# Designing a nanobody against 4957_t:CDS:1

The target is 4957_t:CDS:1 from Glomeromycetes, or possibly one domain of it: MNPSTTLEFMKSCAESSAACINCAQNMRDEGCAQQCRTNAALADCAEKLIALNAPQAINVAQLTIESAKHCNEICCQHQNEHCQACSQAAKNLAESLTHYQTLIKGTH

The starting nanobody, numbered sequentially along its chain, is: QVQLVESGGGLVQAGGSLRLSCAASGRNFRILFMGWFRQAPGKERDIVAAIFPKVGKTYYADSVKGRFTISRDNAKNTVYLQMNSLKPEDTAVYYCNADAFGLGSNPFDDSWGQGTQVTVSS

A model of the two together, with the target as the first chain:
Amino acid sequence: MNPSTTLEFMKSCAESSAACINCAQNMRDEGCAQQCRTNAALADCAEKLIALNAPQAINVAQLTIESAKHCNEICCQHQNEHCQACSQAAKNLAESLTHYQTLIKGTH
Amino acid sequence: QVQLVESGGGLVQAGGSLRLSCAASGRNFRILFMGWFRQAPGKERDIVAAIFPKVGKTYYADSVKGRFTISRDNAKNTVYLQMNSLKPEDTAVYYCNADAFGLGSNPFDDSWGQGTQVTVSS
């Protein structure tokens, strides 16, 4: 896998984690805030495993895709800037990690 | 908007050392990624080294592993590239890149510095 492609997957993880932490800190809906914290934790783990080229990264990426889709769905229902940023970053993360899995599976 | 100011380039003999720095400035932002890229004449811009501050990971291109070290100063939002054992093949324009998170309608900022020339004579 191309080094600059690897960095883009890691960037999408970092962006989603940052946006979701910010959203959770500024949100009154505790259910949404907890999902944002969960997504940030999975994104951080995915970022680290991708950086290590660990075989476990494909499985964590799948969990993170599922979490990110859920985070996008619930955050897009809130109109404030924090939630919109989190929703967009989560959508981008799910798309990015789906691409990551395709590339990893395609190299086997 | 995050602005990046690079310094430290120049001319050096093979085997020598240079230290590049890149200072990020702006309003109400957090650095998610900072990295050094280089572009030799007629070549594409390639990654040299990067740092992801939150997860604490650094990355190095194979061609520079063991010779170059990326580090950062959190208090100044500044990254450094210590370049040792320089080779003529390291001759390029070196660019700083940062990905930052801020608030607003476009919360993500992917910024590039102006570039600094590094020339390694044989």

Every structure and binding outcome here is computed rather than measured.

## Step 1: Phe52→His

Q: The binder's Phe52, in CDR2, rests against the target's Leu7, Met10 and Lys11. Is Phe52→His predicted to improve on the starting design, our first template?

A: No, it is a large step backward, and the variant cannot be placed reliably on the target. Histidine keeps a ring but is smaller and more polar, probably a poor match for the greasy leucine and methionine.

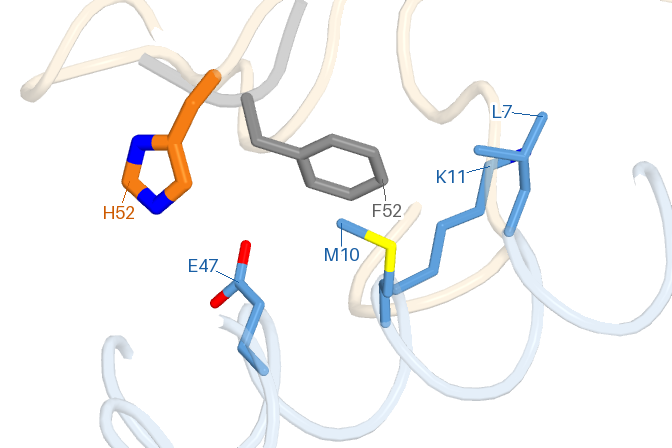
Phe52→His is laid onto the template's pose near target Leu7, Met10, Lys11 and Glu47, with the old side chain gray, the new one orange and target residues blue. Each close-up shows one of several predicted models, with close polar atoms joined by dashes; the description keeps to bonds found in a majority of the models.

## Step 2: Leu32→Trp/Ala50→Met

Q: Leu32 in CDR1 lies against the target's Ala14, Glu15 and Ala18, while the binder's Ala50 just grazes target Leu7. Does Leu32→Trp/Ala50→Met make a better binder in the prediction?

A: No, a far worse one, with no dependable binding mode. Both substitutions add bulk and may crowd the interface, but their effects cannot be separated.

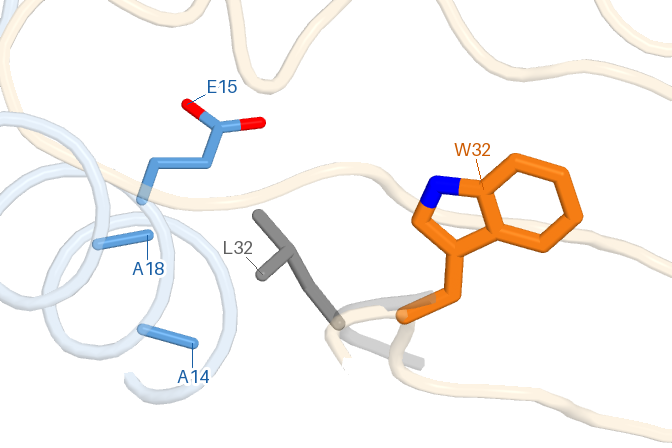
Leu32→Trp is overlaid on the template's pose beside target Ala14, Glu15 and Ala18.

## Step 3: Leu103→Gln/Ser105→Asn

Q: In CDR3, Leu103 brushes the target's Asn22, and Ser105 has no consistent partner. Would you expect Leu103→Gln/Ser105→Asn to destabilise the complex?

A: No, the complex is predicted to be stabilised, and this variant becomes the template. Gln103 makes no lasting contact, and Asn105 lightly touches target Glu81. Polar side chains may suit this fringe of the interface, though such sparse contacts explain little and neither substitution can be credited alone.

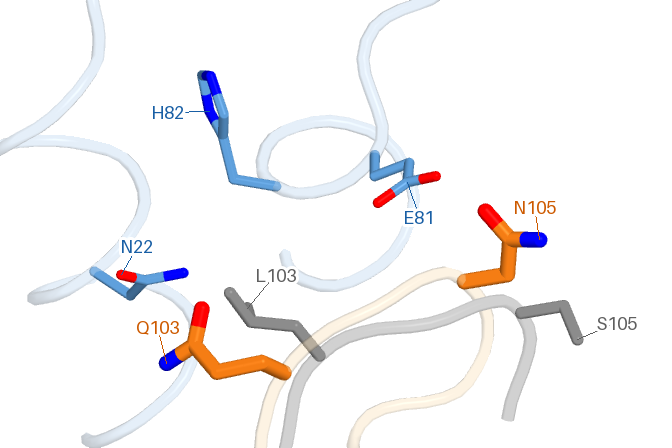
Leu103→Gln/Ser105→Asn is shown with target Asn22, Glu81 and His82.

## Step 4: Asp99→Tyr

Q: Asp99 in CDR3 sits against the target's Glu15, bringing two negative charges together. In what direction, if any, would Asp99→Tyr move predicted binding?

A: Downward, so Asp99 stays. Tyr99 hydrogen-bonds to Glu15 and lies against both it and target Lys11, and the binder's Lys54 gains a contact with target Asp44. However, the binder's Leu32 loses Glu15 and its Phe33 loses Lys11. The large ring seems to displace its neighbours, which may cost more than removing the repulsion gains.

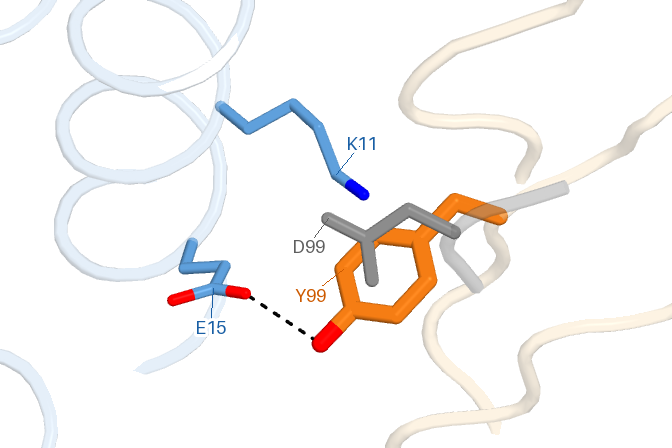
Asp99→Tyr is shown with target Lys11 and Glu15.

## Step 5: Phe33→Gln

Q: Phe33 in CDR1 leans on the target's Leu7 and Lys11. Is the Phe33→Gln variant a predicted improvement over the template?

A: No, it is a major setback, and its position on the target becomes uncertain. A flexible polar amide probably cannot replace a flat ring against leucine and the hydrocarbon stem of lysine.

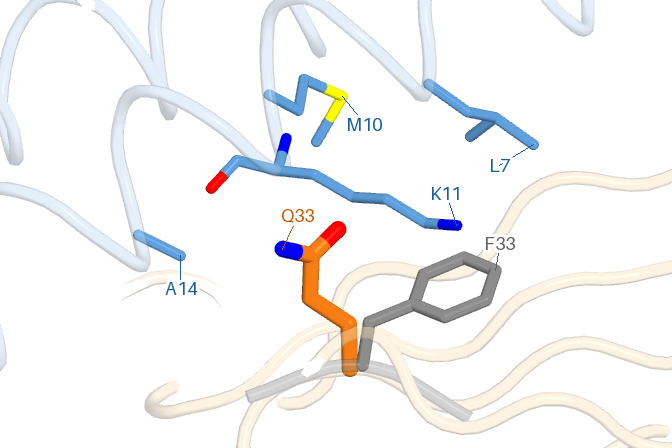
Phe33→Gln is laid onto the template's pose near target Leu7, Met10, Lys11 and Ala14.

## Step 6: Phe108→Leu

Q: Phe108 in CDR3 spans the target's Glu15 and Ala89. Does Phe108→Leu make this nanobody a better binder in the model?

A: No, a much worse one, and no trustworthy complex emerges. Leucine is still hydrophobic, so greasiness alone appears insufficient. It may lack the reach and flat face needed to bridge these residues.

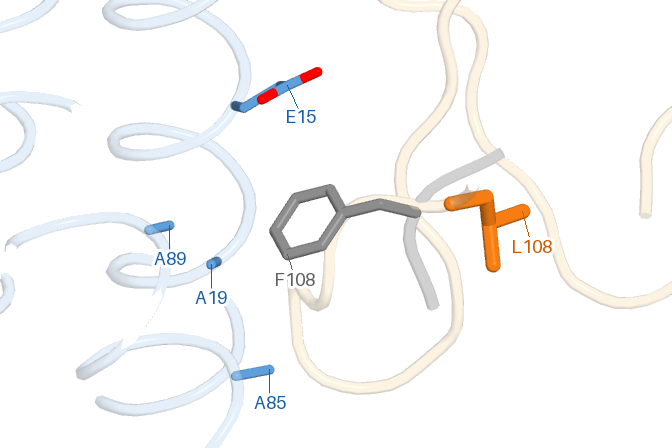
Phe108→Leu is overlaid on the template's pose with target Glu15, Ala19, Ala85 and Ala89.

## Step 7: Phe108→Trp

Q: The template still has Phe108 against target Glu15 and Ala89. Would you expect Phe108→Trp to destabilise the complex?

A: Yes, the complex is predicted to be destabilised, though less severely than with leucine. Trp108 keeps Ala89 and reaches target Ala19 and Ala85, but gives up Glu15. The larger ring apparently has to sit differently, which suggests that phenylalanine is the closer fit.

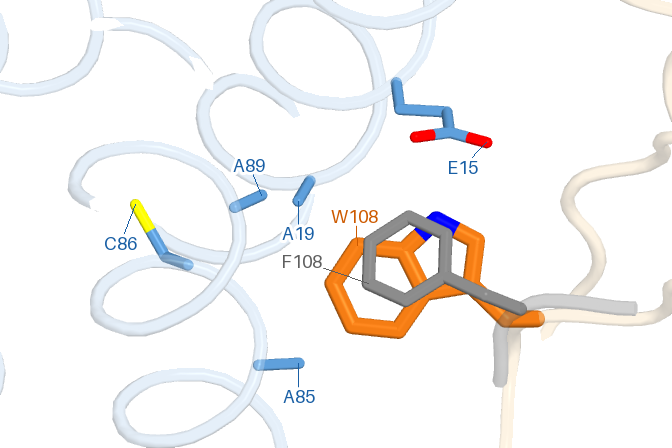
Phe108→Trp is shown with target Glu15, Ala19, Ala85, Cys86 and Ala89.

## Step 8: Phe52→Tyr

Q: The binder's Phe52 covers target Leu7, Met10 and Lys11. Which way, if at all, would Phe52→Tyr move predicted binding?

A: Sharply downward, leaving no convincing placement. Tyrosine adds only a hydroxyl, which may lack room or a hydrogen-bond partner here. Together with the histidine result, this suggests that the site favors a wholly nonpolar ring.

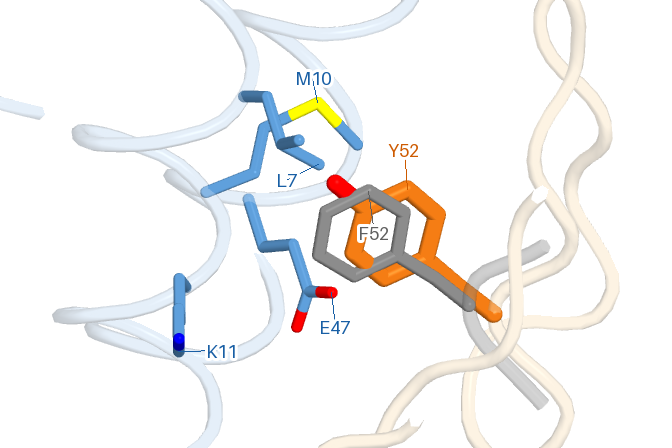
Phe52→Tyr is shown with target Leu7, Met10, Lys11 and Glu47.

## Step 9: Phe101→Glu

Q: Phe101 in CDR3 lies over the target's Ala18, Ala19 and Asn22. Is Phe101→Glu expected to improve on the template?

A: No, it is a big step backward in the prediction, and the binding mode is left unresolved. Alanines on a helix offer a low, nonpolar surface that a ring can cover. Glutamate probably loses that cover and brings a charge that these residues cannot balance.

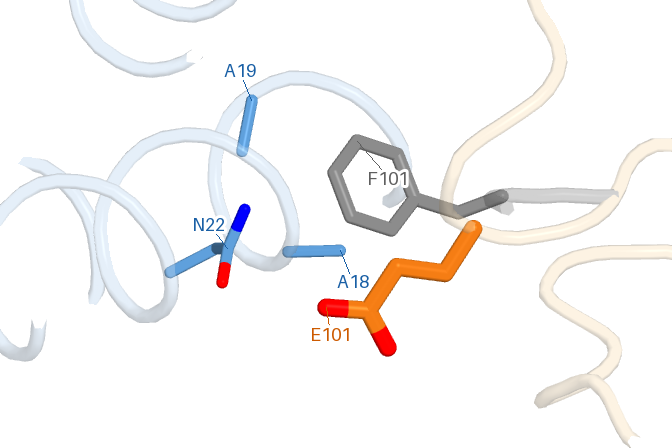
Phe101→Glu is shown with target Ala18, Ala19 and Asn22.

## Step 10: Phe101→Tyr/Phe108→Gln

Q: Phe101 meets target Ala18, Ala19 and Asn22, and Phe108 meets target Glu15 and Ala89. Does Phe101→Tyr/Phe108→Gln give a better predicted binder?

A: No, a far worse one that cannot be positioned with any certainty. Losing the ring at 108 could be enough, given step 6, but the pairing leaves open whether tyrosine alone is tolerated at 101.

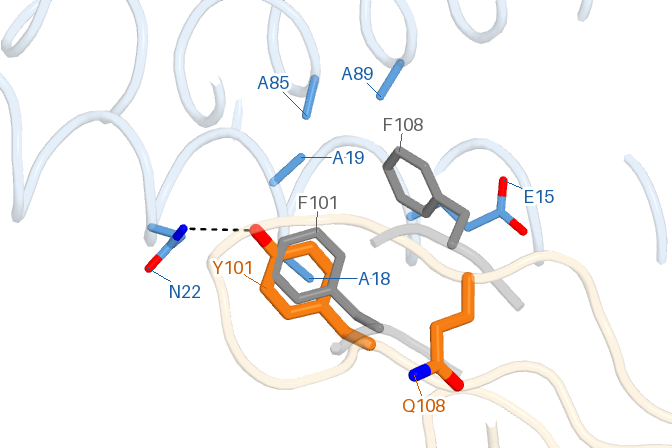
Phe101→Tyr/Phe108→Gln is shown with target Glu15, Ala18, Ala19, Asn22, Ala85 and Ala89.

## Step 11: Val55→Ile

Q: Val55 in CDR2 nestles against the target's Glu47 and Lys48. Would you expect Val55→Ile to destabilise the complex?

A: No, the modelled complex is stabilised, and Ile55 joins the template. Its partners are unchanged, so no new contact explains the gain. Glutamate and lysine have nonpolar stems beneath their charged tips, and isoleucine's extra carbon may fit against these more snugly.

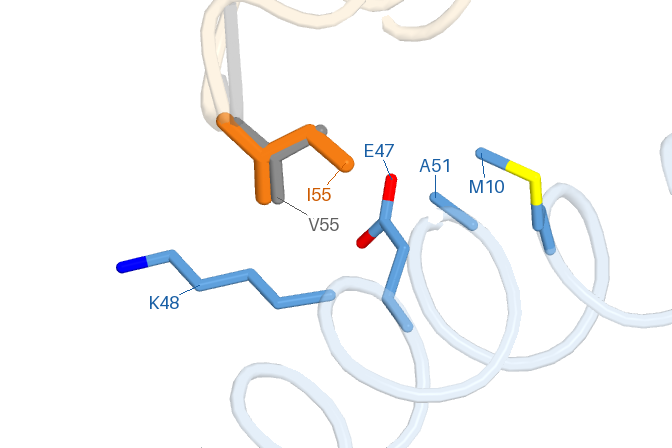
Val55→Ile is shown with target Met10, Glu47, Lys48 and Ala51.

## Step 12: Lys57→Tyr

Q: Lys57 in CDR2 rests on the target's Ala51. In what direction, if any, would Lys57→Tyr move predicted binding?

A: Strongly upward, and Tyr57 is carried into the template. It keeps Ala51 and also reaches target Met10. Aromatic rings often pair well with methionine, and this one probably extends the nonpolar patch that the binder's Phe52 already forms there.

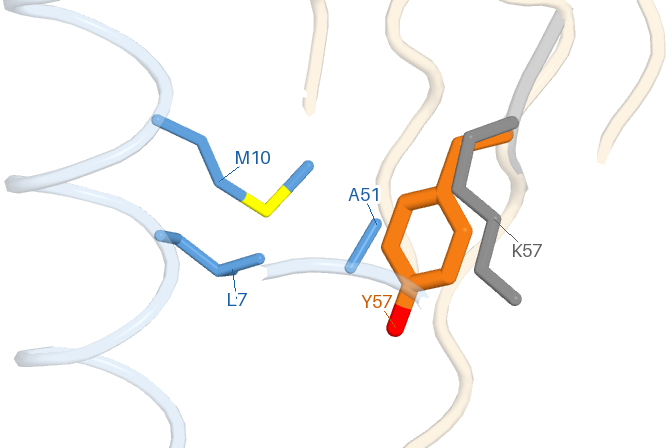
Lys57→Tyr is shown with target Leu7, Met10 and Ala51.

## Step 13: Phe52→Leu/Tyr57→Arg

Q: The binder's Phe52 contacts target Leu7, Met10 and Lys11, while Tyr57 contacts Met10 and Ala51. Is Phe52→Leu/Tyr57→Arg a predicted improvement over the template?

A: No, it is a large step backward, without a credible bound arrangement. The pair removes both rings from Met10 and puts a charge back at 57. Either substitution could be responsible, or both.

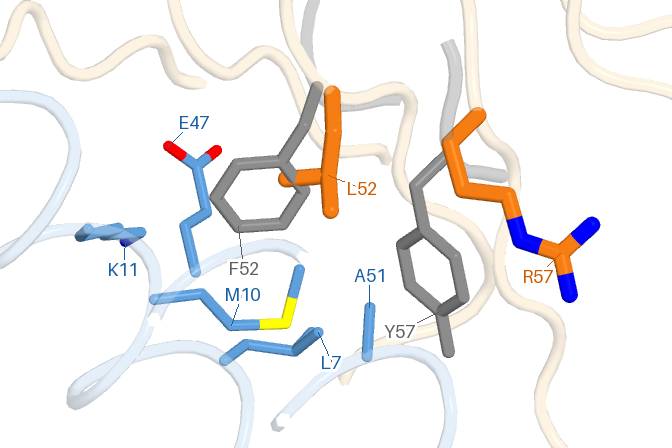
Phe52→Leu/Tyr57→Arg is laid onto the template's pose near target Leu7, Met10, Lys11, Glu47 and Ala51.

## Step 14: Phe33→Leu

Q: In the current template, Phe33 lies against target Lys11. Does Phe33→Leu make a better binder in the prediction?

A: No, a much worse one, with no reliable placement. Nonpolar leucine and polar glutamine both fare badly here, so the ring itself seems important. It may lie along the lysine's stem or help hold the binder's loops in shape.

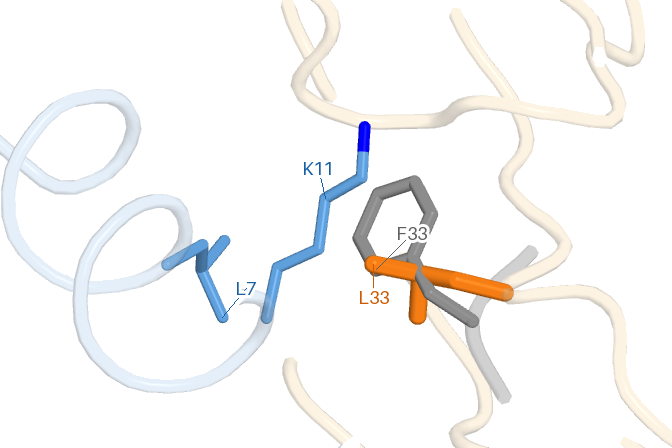
Phe33→Leu is shown with target Leu7 and Lys11.

## Step 15: Tyr57→Met

Q: Tyr57 bridges the target's Met10 and Ala51. Would you expect Tyr57→Met to destabilise the complex?

A: Yes, it is predicted to be destabilised, and Tyr57 stays. Met57 keeps Ala51 and finds the target's Leu52 but loses Met10. Elsewhere, the binder's Tyr59 loses target Leu7, while its Asn97 gains a hydrogen bond to target Lys11. These gains apparently do not make up for the lost nonpolar contacts.

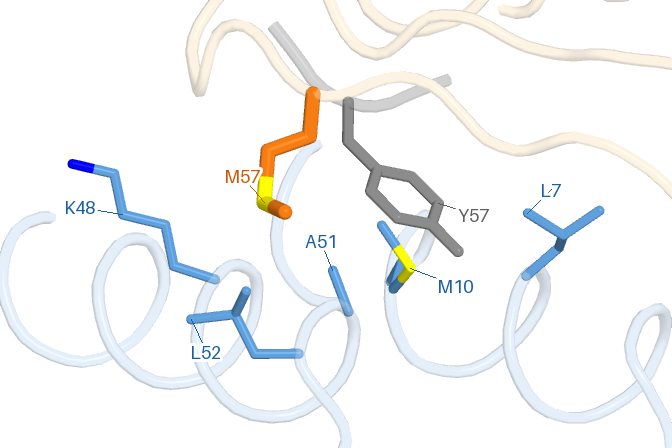
Tyr57→Met is shown with target Leu7, Met10, Lys48, Ala51 and Leu52.

## Step 16: Lys54→Arg/Ile55→Val

Q: Lys54 in CDR2 hydrogen-bonds to target Ser17 and forms a salt bridge with target Asp44, while Ile55 lies against target Glu47 and Lys48. Which way, if at all, would Lys54→Arg/Ile55→Val move predicted binding?

A: Downward, so the template is unchanged. Arg54 keeps both polar interactions and Val55 keeps the same partners, so the contacts do not explain the drop. Undoing step 11 may account for it, and arginine's own effect remains unknown.

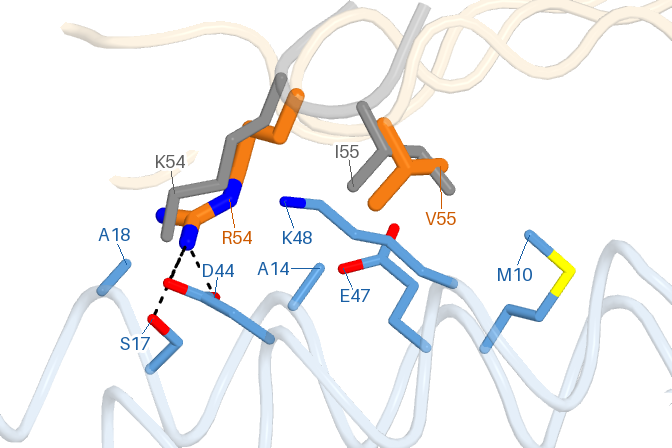
Lys54→Arg/Ile55→Val is shown with target Met10, Ala14, Ser17, Ala18, Asp44, Glu47 and Lys48.

## Step 17: Tyr57→Phe

Q: Tyr57 sets its ring against target Met10 and Ala51. Is the Tyr57→Phe variant a predicted improvement over the template?

A: No, it is about on par, and the template keeps tyrosine. Phe57 contacts the same residues, suggesting that the ring does the work and the hydroxyl matters little. Compare the binder's position 52, where that same hydroxyl is very costly in the prediction.

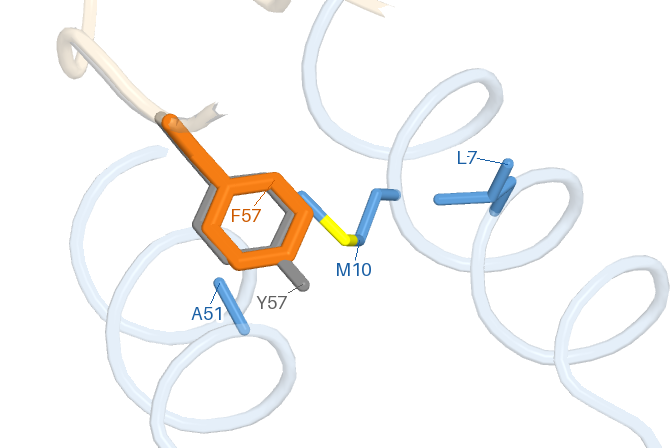
Tyr57→Phe is shown with target Leu7, Met10 and Ala51.

## Step 18: Leu32→Arg

Q: Leu32 sits against the target's Ala14, Glu15 and Ala18. Does Leu32→Arg make this a better binder in the model?

A: No, a far worse one, whose place on the target is uncertain. Arginine could in principle pair with Glu15, but a long, charged side chain probably fits poorly over the alanines. A nearby opposite charge does not guarantee a useful salt bridge.

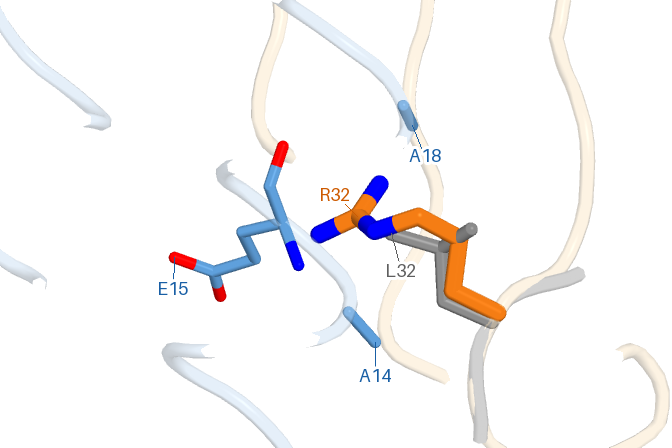
Leu32→Arg is overlaid on the template's pose beside target Ala14, Glu15 and Ala18.

## Step 19: Tyr57→Leu

Q: The template's Tyr57 touches both target Met10 and Ala51. Would you expect Tyr57→Leu to destabilise the complex?

A: Yes, the predicted complex is destabilised. Leu57 keeps only Ala51, and the binder's Tyr59 again loses target Leu7. Target Lys11 gains a hydrogen bond from the binder's Asn97 and a salt bridge with its Asp110, but these do not appear to compensate. Lysine, methionine and leucine at 57 all miss Met10, which both aromatic residues reach.

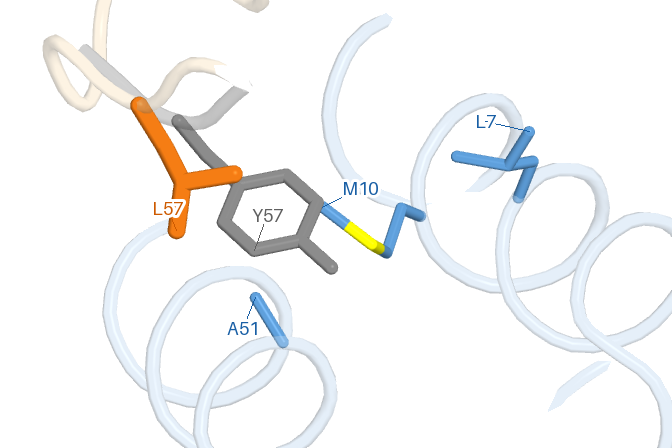
Tyr57→Leu is shown with target Leu7, Met10 and Ala51.

## What this target wants from a binder

The best design overall is the template from step 12, carrying Val55→Ile/Lys57→Tyr/Leu103→Gln/Ser105→Asn. It has a confidently modelled interface and is predicted to bind far better than the starting nanobody.

Its sequence is: QVQLVESGGGLVQAGGSLRLSCAASGRNFRILFMGWFRQAPGKERDIVAAIFPKIGYTYYADSVKGRFTISRDNAKNTVYLQMNSLKPEDTAVYYCNADAFGQGNNPFDDSWGQGTQVTVSS

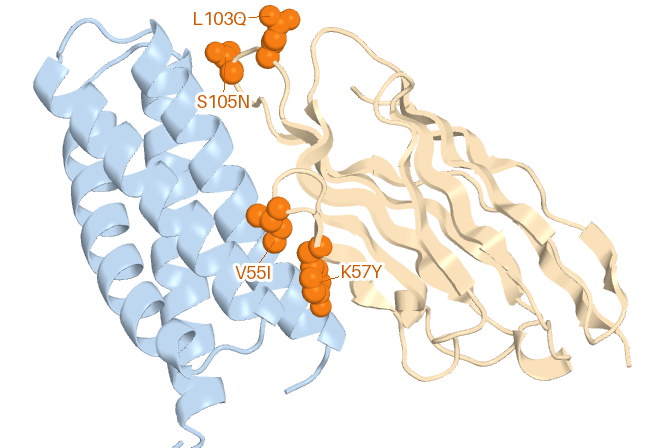
The final complex is shown with the target pale blue, the binder pale orange and side chains that differ from the start as orange spheres.

The predictions favor closely fitted nonpolar side chains across the target's helices. They favor phenylalanine at binder position 33 against Lys11, at 52 against Leu7, Met10 and Lys11, at 101 over Ala18, Ala19 and Asn22, and at 108 between Glu15 and Ala89. Leucine suits position 32, over Ala14 and Ala18.

In CDR2, they prefer tyrosine or phenylalanine at 57 to join target Met10 and Ala51, and isoleucine over valine at 55 against target Glu47 and Lys48. The binder's Lys54 supplies polar links to target Ser17 and Asp44, though it is never varied alone. At the edge of CDR3, Gln103 and Asn105 are favored as a pair.

The predictions disfavor removing the rings at 33, 57 or 108, making the ring at 52 more polar, enlarging 108 to tryptophan, and placing arginine at 32 or glutamate at 101. They also prefer Asp99 to tyrosine, despite the like charge of target Glu15. On this surface, new hydrogen bonds and salt bridges appear to be a poor trade for well-fitted nonpolar contacts.